# A minibinder for a bacterial sulfurtransferase

A loop tryptophan, flanked by nonpolar and charged side chains, marks this site on the target, a bacterial rhodanese-related sulfurtransferase. The structures and the effect of every substitution described here are computed, not measured.

Target: MTDDNLSWLSRWYLAQCDGDWEHSHGVTIGTLDNPGWWLRIDLSGTPMEGRAFARVEHGEPSSDLDEWQLTGSWWVAQVKGGTFEVACGPLDLVAAVGVFRRWVATLA

Starting binder, 67 residues: KKKAKRSKDLRKALERVRDLFDDGNYDAAIELLDELEEEADAAGDPDLSTFFWILKKWVRREKEKQQ

Backbone model:
Amino acid sequence: MTDDNLSWLSRWYLAQCDGDWEHSHGVTIGTLDNPGWWLRIDLSGTPMEGRAFARVEHGEPSSDLDEWQLTGSWWVAQVKGGTFEVACGPLDLVAAVGVFRRWVATLA
Amino acid sequence: KKKAKRSKDLRKALERVRDLFDDGNYDAAIELLDELEEEADAAGDPDLSTFFWILKKWVRREKEKQQ
């Protein structure tokens, strides 16, 4: 098992699976039409439920907004209604997972 | 698409943002975009909430260029 953020997310997901949680909860990844990616992680029934999360914002746009959306590095993450949510640029999915990973690491 | 069902209200909001920006009232444009982002978040619309966040960051940059 590697230490990269996607491999870590796979292990974290498996750790939540107890024969019950994964039938009602989970992790969802999709694309944005901006373009980009979004990631949602249901925190209910996990150790992260109810924990505080300070909204994270990354990225500074250039004057060419269309170019920045395609090639820039950006993400924004928050916890809303028991769900961790992050949106990011097309090349930023691993970094976006890293935001969640670092937050989970605060439990240790 | 679900964004089309909100197109009338969205168009009015974007027109207001544009008007504030064109008048040089960058702080008010940013504040309105912040409100729009929060509304889209509450509605569970990640395409729209992300769009408003991106536009807000861009307006902030444009404000800094004028100062």

The binder docks mainly through helix 3, whose Thr50, Trp53 and Ile54 meet that tryptophan, target Trp74. Each variant is made from the reference, the best design so far, and compared with it.

## F51T and R61Q

Q: Do F51T and R61Q make the binder bind better?

A: No, predicted binding stays about the same, and neither is kept. On helix 3, Thr51 hydrogen-bonds to target Asn34, which phenylalanine only grazes. Gln61 retains arginine's hydrogen bond to the target Pro61 backbone but leaves Ser62, and binder Trp58 loses its bond to target Ser63. Gains and losses may cancel.

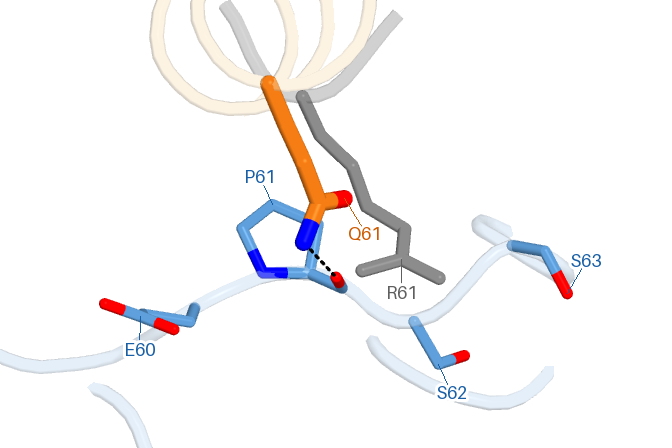
R61Q near target Pro61 and Ser62, with the old side chain gray, the new one orange and target residues blue. Dashes in these pictures mark polar contacts in a single prediction; the text goes by what most predictions agree on, which may be fewer bonds.

## K3P, F51P, K57Q and R61A

Q: How would binding shift with K3P, F51P, K57Q and R61A?

A: It is predicted to weaken. No reliable docking emerges. The binder gives up Lys57's salt bridge to target Glu57 and Arg61's hold on target Pro61, while proline may distort helices 1 and 3.

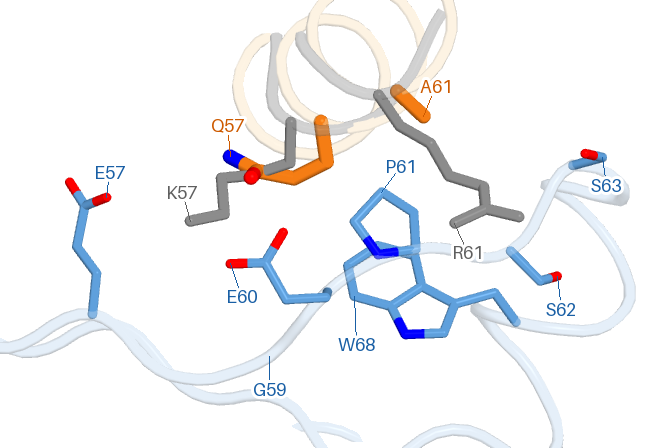
K57Q and R61A overlaid on the reference pose, near target Glu57 and Pro61.

## A42V, K57E, R60K and E62Q

Q: Would A42V, K57E, R60K and E62Q be a gain or a loss?

A: A predicted loss, with the binder's placement uncertain. Binder Ala42, Arg60 and Glu62 have little or no target contact, so suspicion falls on K57E, which puts a negative charge opposite target Glu57.

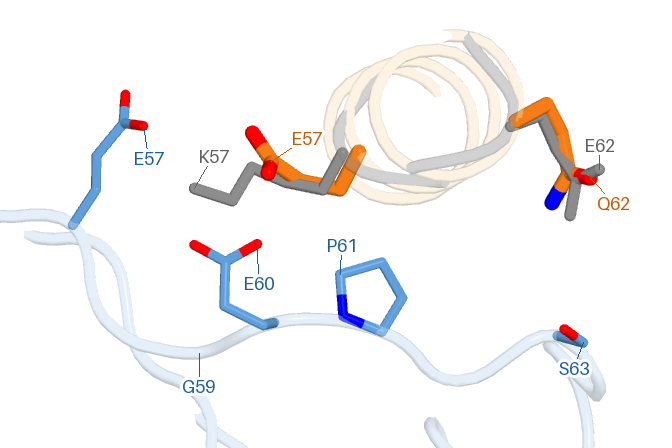
K57E and E62Q overlaid on the reference pose, near target Glu57 and Ser63.

## D47E and T50D

Q: Do D47E and T50D improve or worsen binding?

A: They worsen predicted binding and leave the docking unresolved. Early in helix 3, Asp47 hydrogen-bonds to the target Asp33 backbone, and Thr50 nestles against target Leu32, Trp74 and Ala87. Burying a charge in that nonpolar patch is probably costly.

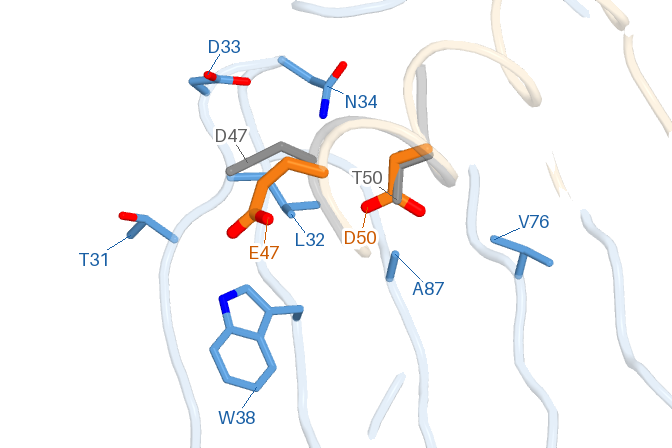
D47E and T50D overlaid on the reference pose, near target Leu32 and Asp33.

## F51L, W53F, K57E and R61K

Q: Do F51L, W53F, K57E and R61K strengthen binding?

A: No, modelled binding is worse, and the new contacts are uncertain. Binder Trp53 and Lys57 both bond to target Glu57. Phenylalanine cannot donate tryptophan's hydrogen bond, and glutamate may repel where lysine attracts.

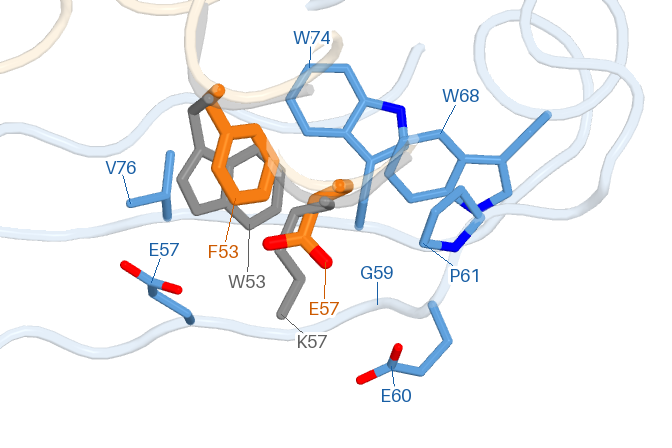
W53F and K57E overlaid on the reference pose, near target Glu57 and Trp74.

## I54W, K57H, W58T and R61I

Q: What happens to binding with I54W, K57H, W58T and R61I?

A: It is expected to weaken. With much of helix 3's contact face replaced, no clear pose appears. Tryptophan may crowd binder Ile54's place beside target Trp68 and Trp74, and threonine probably cannot cover target Leu65 as binder Trp58 does.

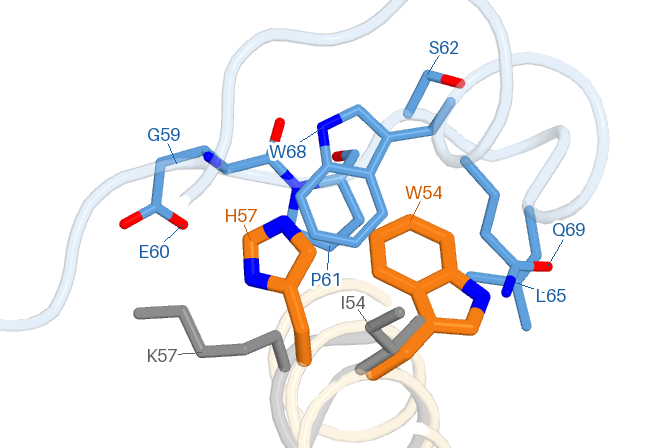
I54W and K57H overlaid on the reference pose, near target Pro61 and Trp68.

## D41E, A42N, L55M and R61Q

Q: Are D41E, A42N, L55M and R61Q a gain or a loss?

A: A computed loss, without a dependable pose. Lengthening Asp41 on helix 2 could disturb its hydrogen bond to target Gln78. Binder Ala42 and Leu55 hardly engage the target, and R61Q is tolerated alongside F51T, so the cause remains unclear.

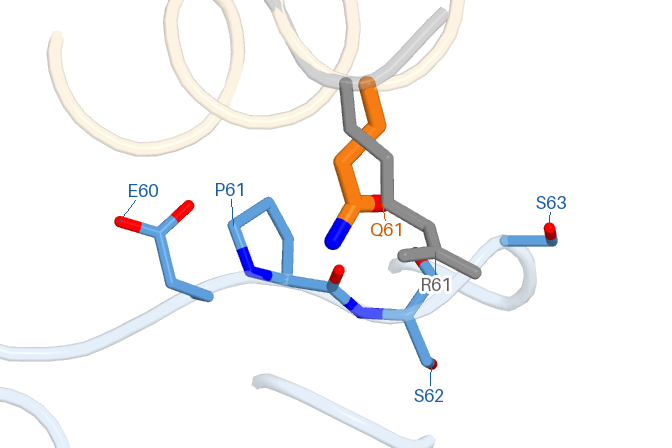
R61Q overlaid on the reference pose, near target Pro61 and Ser62.

## I54H and K57Q

Q: Do I54H and K57Q help or harm binding?

A: They harm it in the prediction, which leaves the binder's position unsettled. Polar histidine may suit target Leu65, Trp68 and Trp74 less well than isoleucine, and glutamine cannot form lysine's salt bridge.

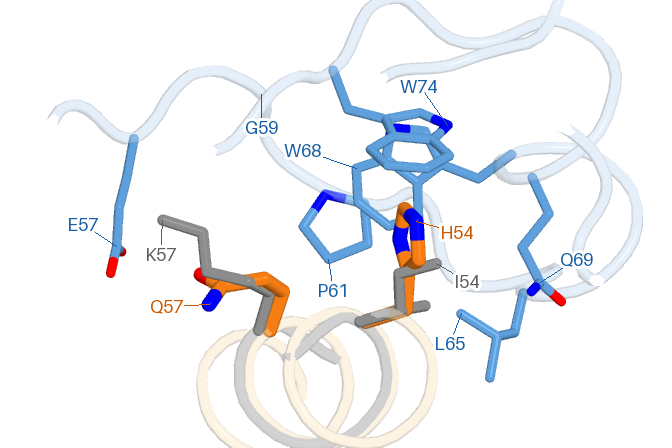
I54H and K57Q overlaid on the reference pose, near target Glu57 and Trp74.

## D47E, W53M, I54L and R61Y

Q: Does the binder do better with D47E, W53M, I54L and R61Y?

A: No, it is predicted to bind worse, with no trustworthy docking. All four sit at the interface. Methionine lacks the broad ring that binder Trp53 lays against target Trp74 and Val76, a plausible cause that this variant does not isolate.

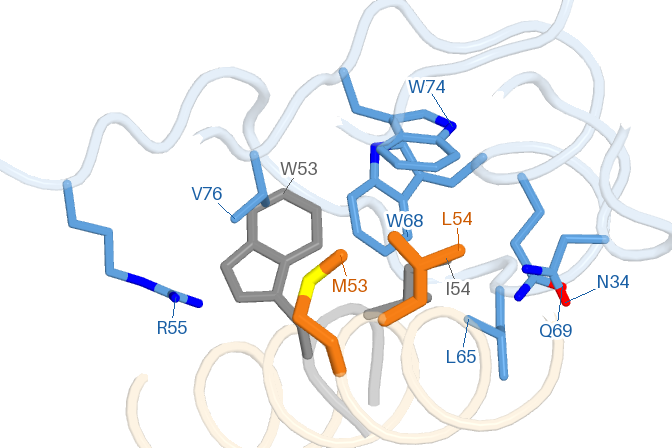
I54L and W53M near target Trp68, Trp74 and Val76.

## D47L and L55I

Q: How would binding respond to D47L and L55I?

A: It is predicted to weaken, and the pose becomes doubtful. Leucine cannot replace binder Asp47's hydrogen bond to the target Asp33 backbone. Binder Leu55 only brushes target Leu65, though branched isoleucine may suit the helix less.

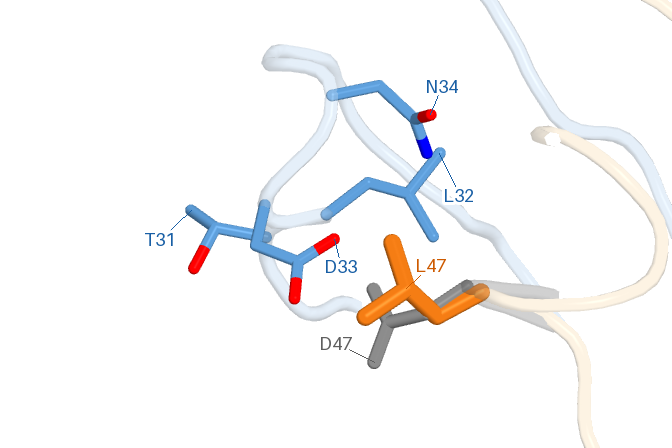
D47L overlaid on the reference pose, near target Leu32 and Asp33.

## I54F and K65R

Q: Would I54F and K65R be a gain or a loss?

A: Neither, as modelled, so the reference stands. Like isoleucine, binder Phe54 rests against target Leu65, Trp68, Gln69 and Trp74, suggesting room for another nonpolar shape. Binder Arg65 drops lysine's hydrogen bond to target Ser63, and binder Thr50 leaves target Ala87.

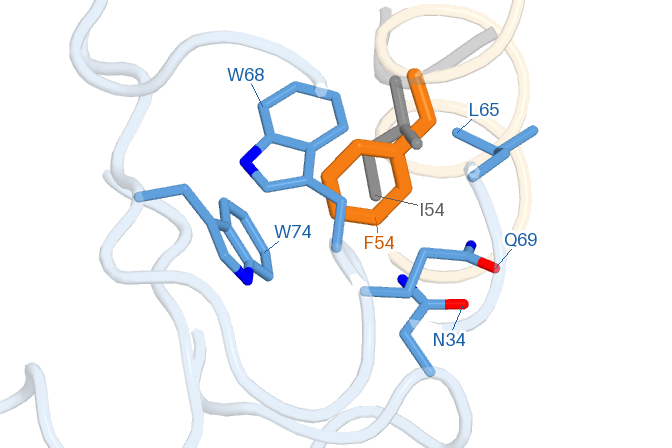
I54F among target Leu65, Trp68, Gln69 and Trp74.

## W53M and W58H

Q: Do W53M and W58H improve or worsen binding?

A: They worsen computed binding, and no convincing complex forms. Both helix 3 tryptophans shrink, probably reducing coverage of target Trp74 and Val76 from position 53 and of target Leu65 from position 58.

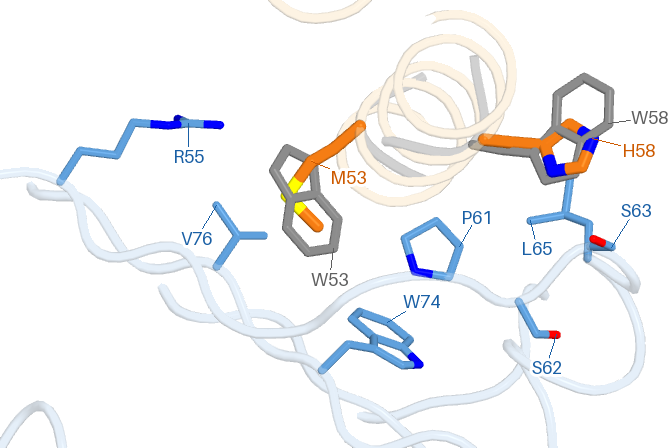
W53M and W58H overlaid on the reference pose, near target Leu65 and Trp74.

## R11E, W53M, W58H and R61Y

Q: Do R11E, W53M, W58H and R61Y make binding stronger?

A: No, predicted binding falls, and the docking is again uncertain. Arg11 on helix 1 has no stable target contact. Replacing it and binder Arg61 apparently cannot offset losing both tryptophans.

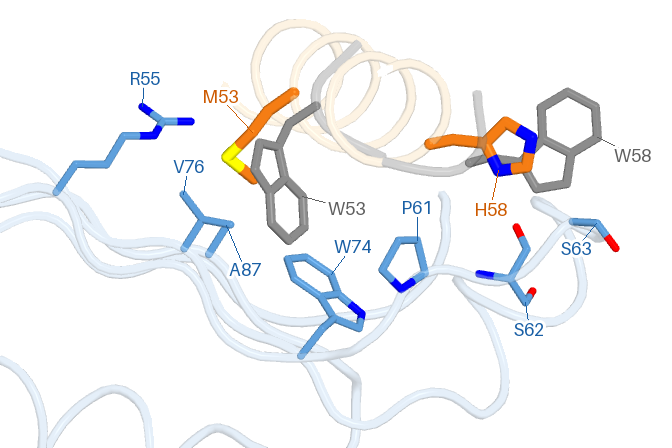
W53M and W58H near target Ser63, Trp74 and Val76.

## D47E, I54L, K57V and R61Y

Q: How would binding shift with D47E, I54L, K57V and R61Y?

A: It is predicted to strengthen greatly, and all four enter the reference. Binder Val57 trades the salt bridge for packing against target Glu57 and Val76, so lysine's charge is dispensable here. Binder Glu47 keeps the backbone hydrogen bond and reaches target Leu32, Leu54 narrows its contacts to target Trp74, and Tyr61 lies against target Glu60 and Pro61.

The pose shifts, taking binder Glu37 from target Arg55 to Gln78 and Lys80. Since D47E, I54L and R61Y fare worse alongside W53M, keeping Trp53, adding Val57 or both appear to matter.

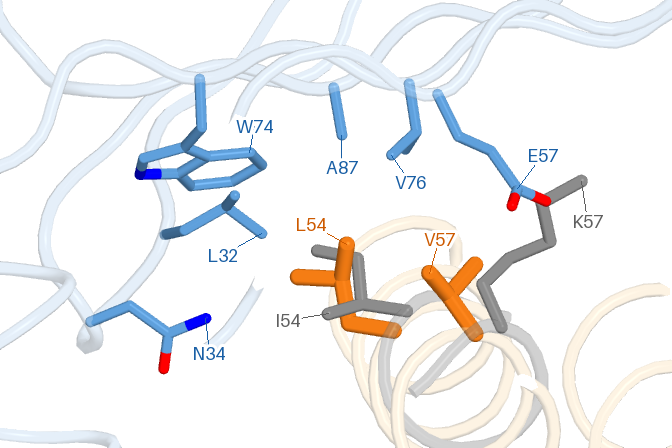
I54L and K57V near target Glu57, Trp74 and Val76, with the old binder overlaid on the new pose.

## F51E and E62F

Q: Are F51E and E62F a gain or a loss?

A: A large predicted gain, and both are carried forward. Neither helix 3 position steadily touches the target beforehand. Binder Phe62 now covers target Pro61, Ser62 and Ser63, Glu51 skims the target around Asn34, and Leu54 picks up target Trp68. An aromatic ring against proline is a plausible benefit, though neither substitution is tested alone.

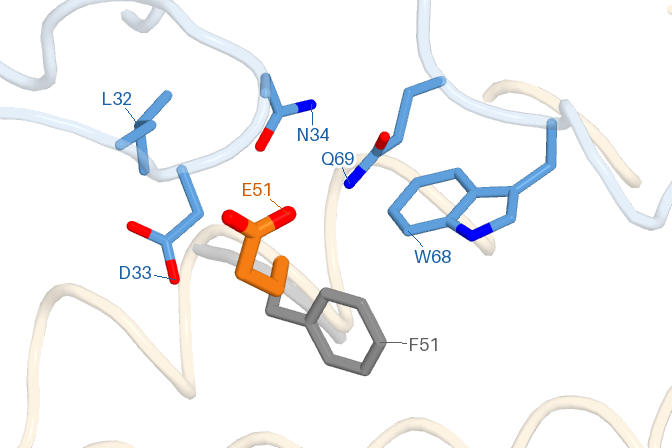
F51E near target Leu32, Asn34 and Trp68.

## K3R and R60E

Q: Do K3R and R60E improve or worsen binding?

A: They worsen predicted binding and are dropped. On helix 1, Arg3 exchanges lysine's salt bridge with target Asp33 for hydrogen bonds to target Thr31 and Leu32. Binder Glu60 pairs with target Arg55, whereas arginine pairs with target Glu57, which also loses contact with binder Val57. The original pairings may be worth more.

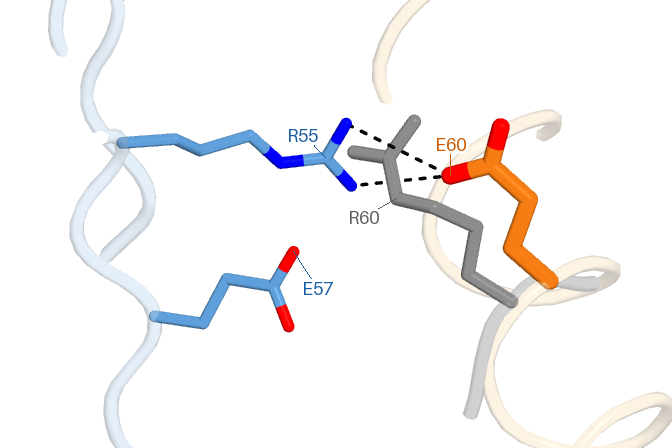
R60E beside target Arg55 and Glu57.

## F21Y and K56R

Q: Do F21Y and K56R make the binder bind better?

A: No, modelled binding is far worse, and neither is kept. Unlike phenylalanine, Tyr21 on helix 1 reaches target Leu65 and hydrogen-bonds to the target Ser62 backbone. Binder position 56 has no lasting contact either way. Helix 2 loses salt bridges to target Lys80 and Arg40, which may outweigh the new contacts.

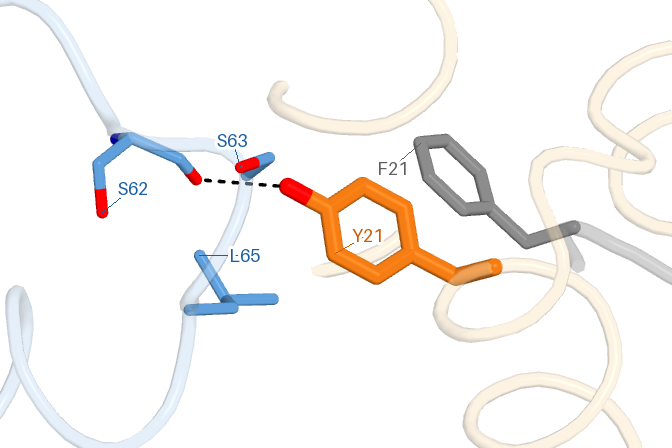
F21Y near target Ser62 and Leu65, with the old binder overlaid on the new pose.

## The design with D47E, F51E, I54L, K57V, R61Y and E62F

The best design, predicted to bind far better than the start: KKKAKRSKDLRKALERVRDLFDDGNYDAAIELLDELEEEADAAGDPELSTEFWLLKVWVRYFKEKQQ

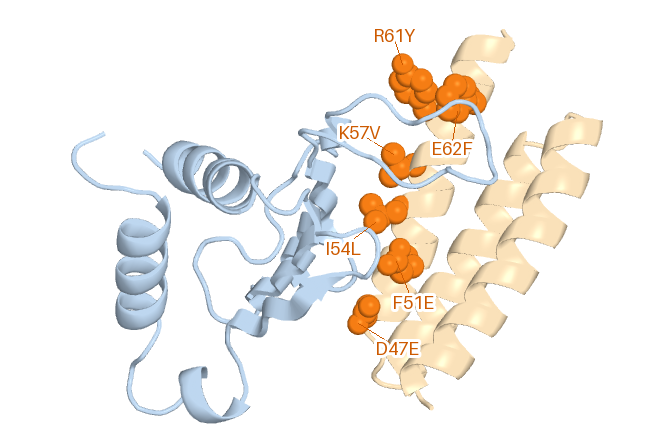
The final complex, with the target pale blue, the binder pale orange and side chains that differ from the start as orange spheres.

The predictions favor a largely nonpolar helix 3 face. Binder Trp53 and compact Val57 cover the target strand around Val76, while small, uncharged Thr50 meets target Leu32 and Trp38. Position 54 suits a moderately sized hydrophobic residue against target Trp68 and Trp74. Aromatics at binder positions 58, 61 and 62 line the target loop from Pro61 to Trp68.

Around this face, they favor complementary charges: binder Glu37 and Asp41 opposite target Lys80 and Arg40, and binder Lys3, Arg18 and Arg60 opposite target Asp33, Asp66 and Glu57.

They disfavor helix prolines, acids at binder positions 50 or 57, histidine or tryptophan at 54, replacing Trp53 or Trp58, and new contacts that cost the helix 2 salt bridges. Because every variant combines substitutions, each of these preferences remains an inference.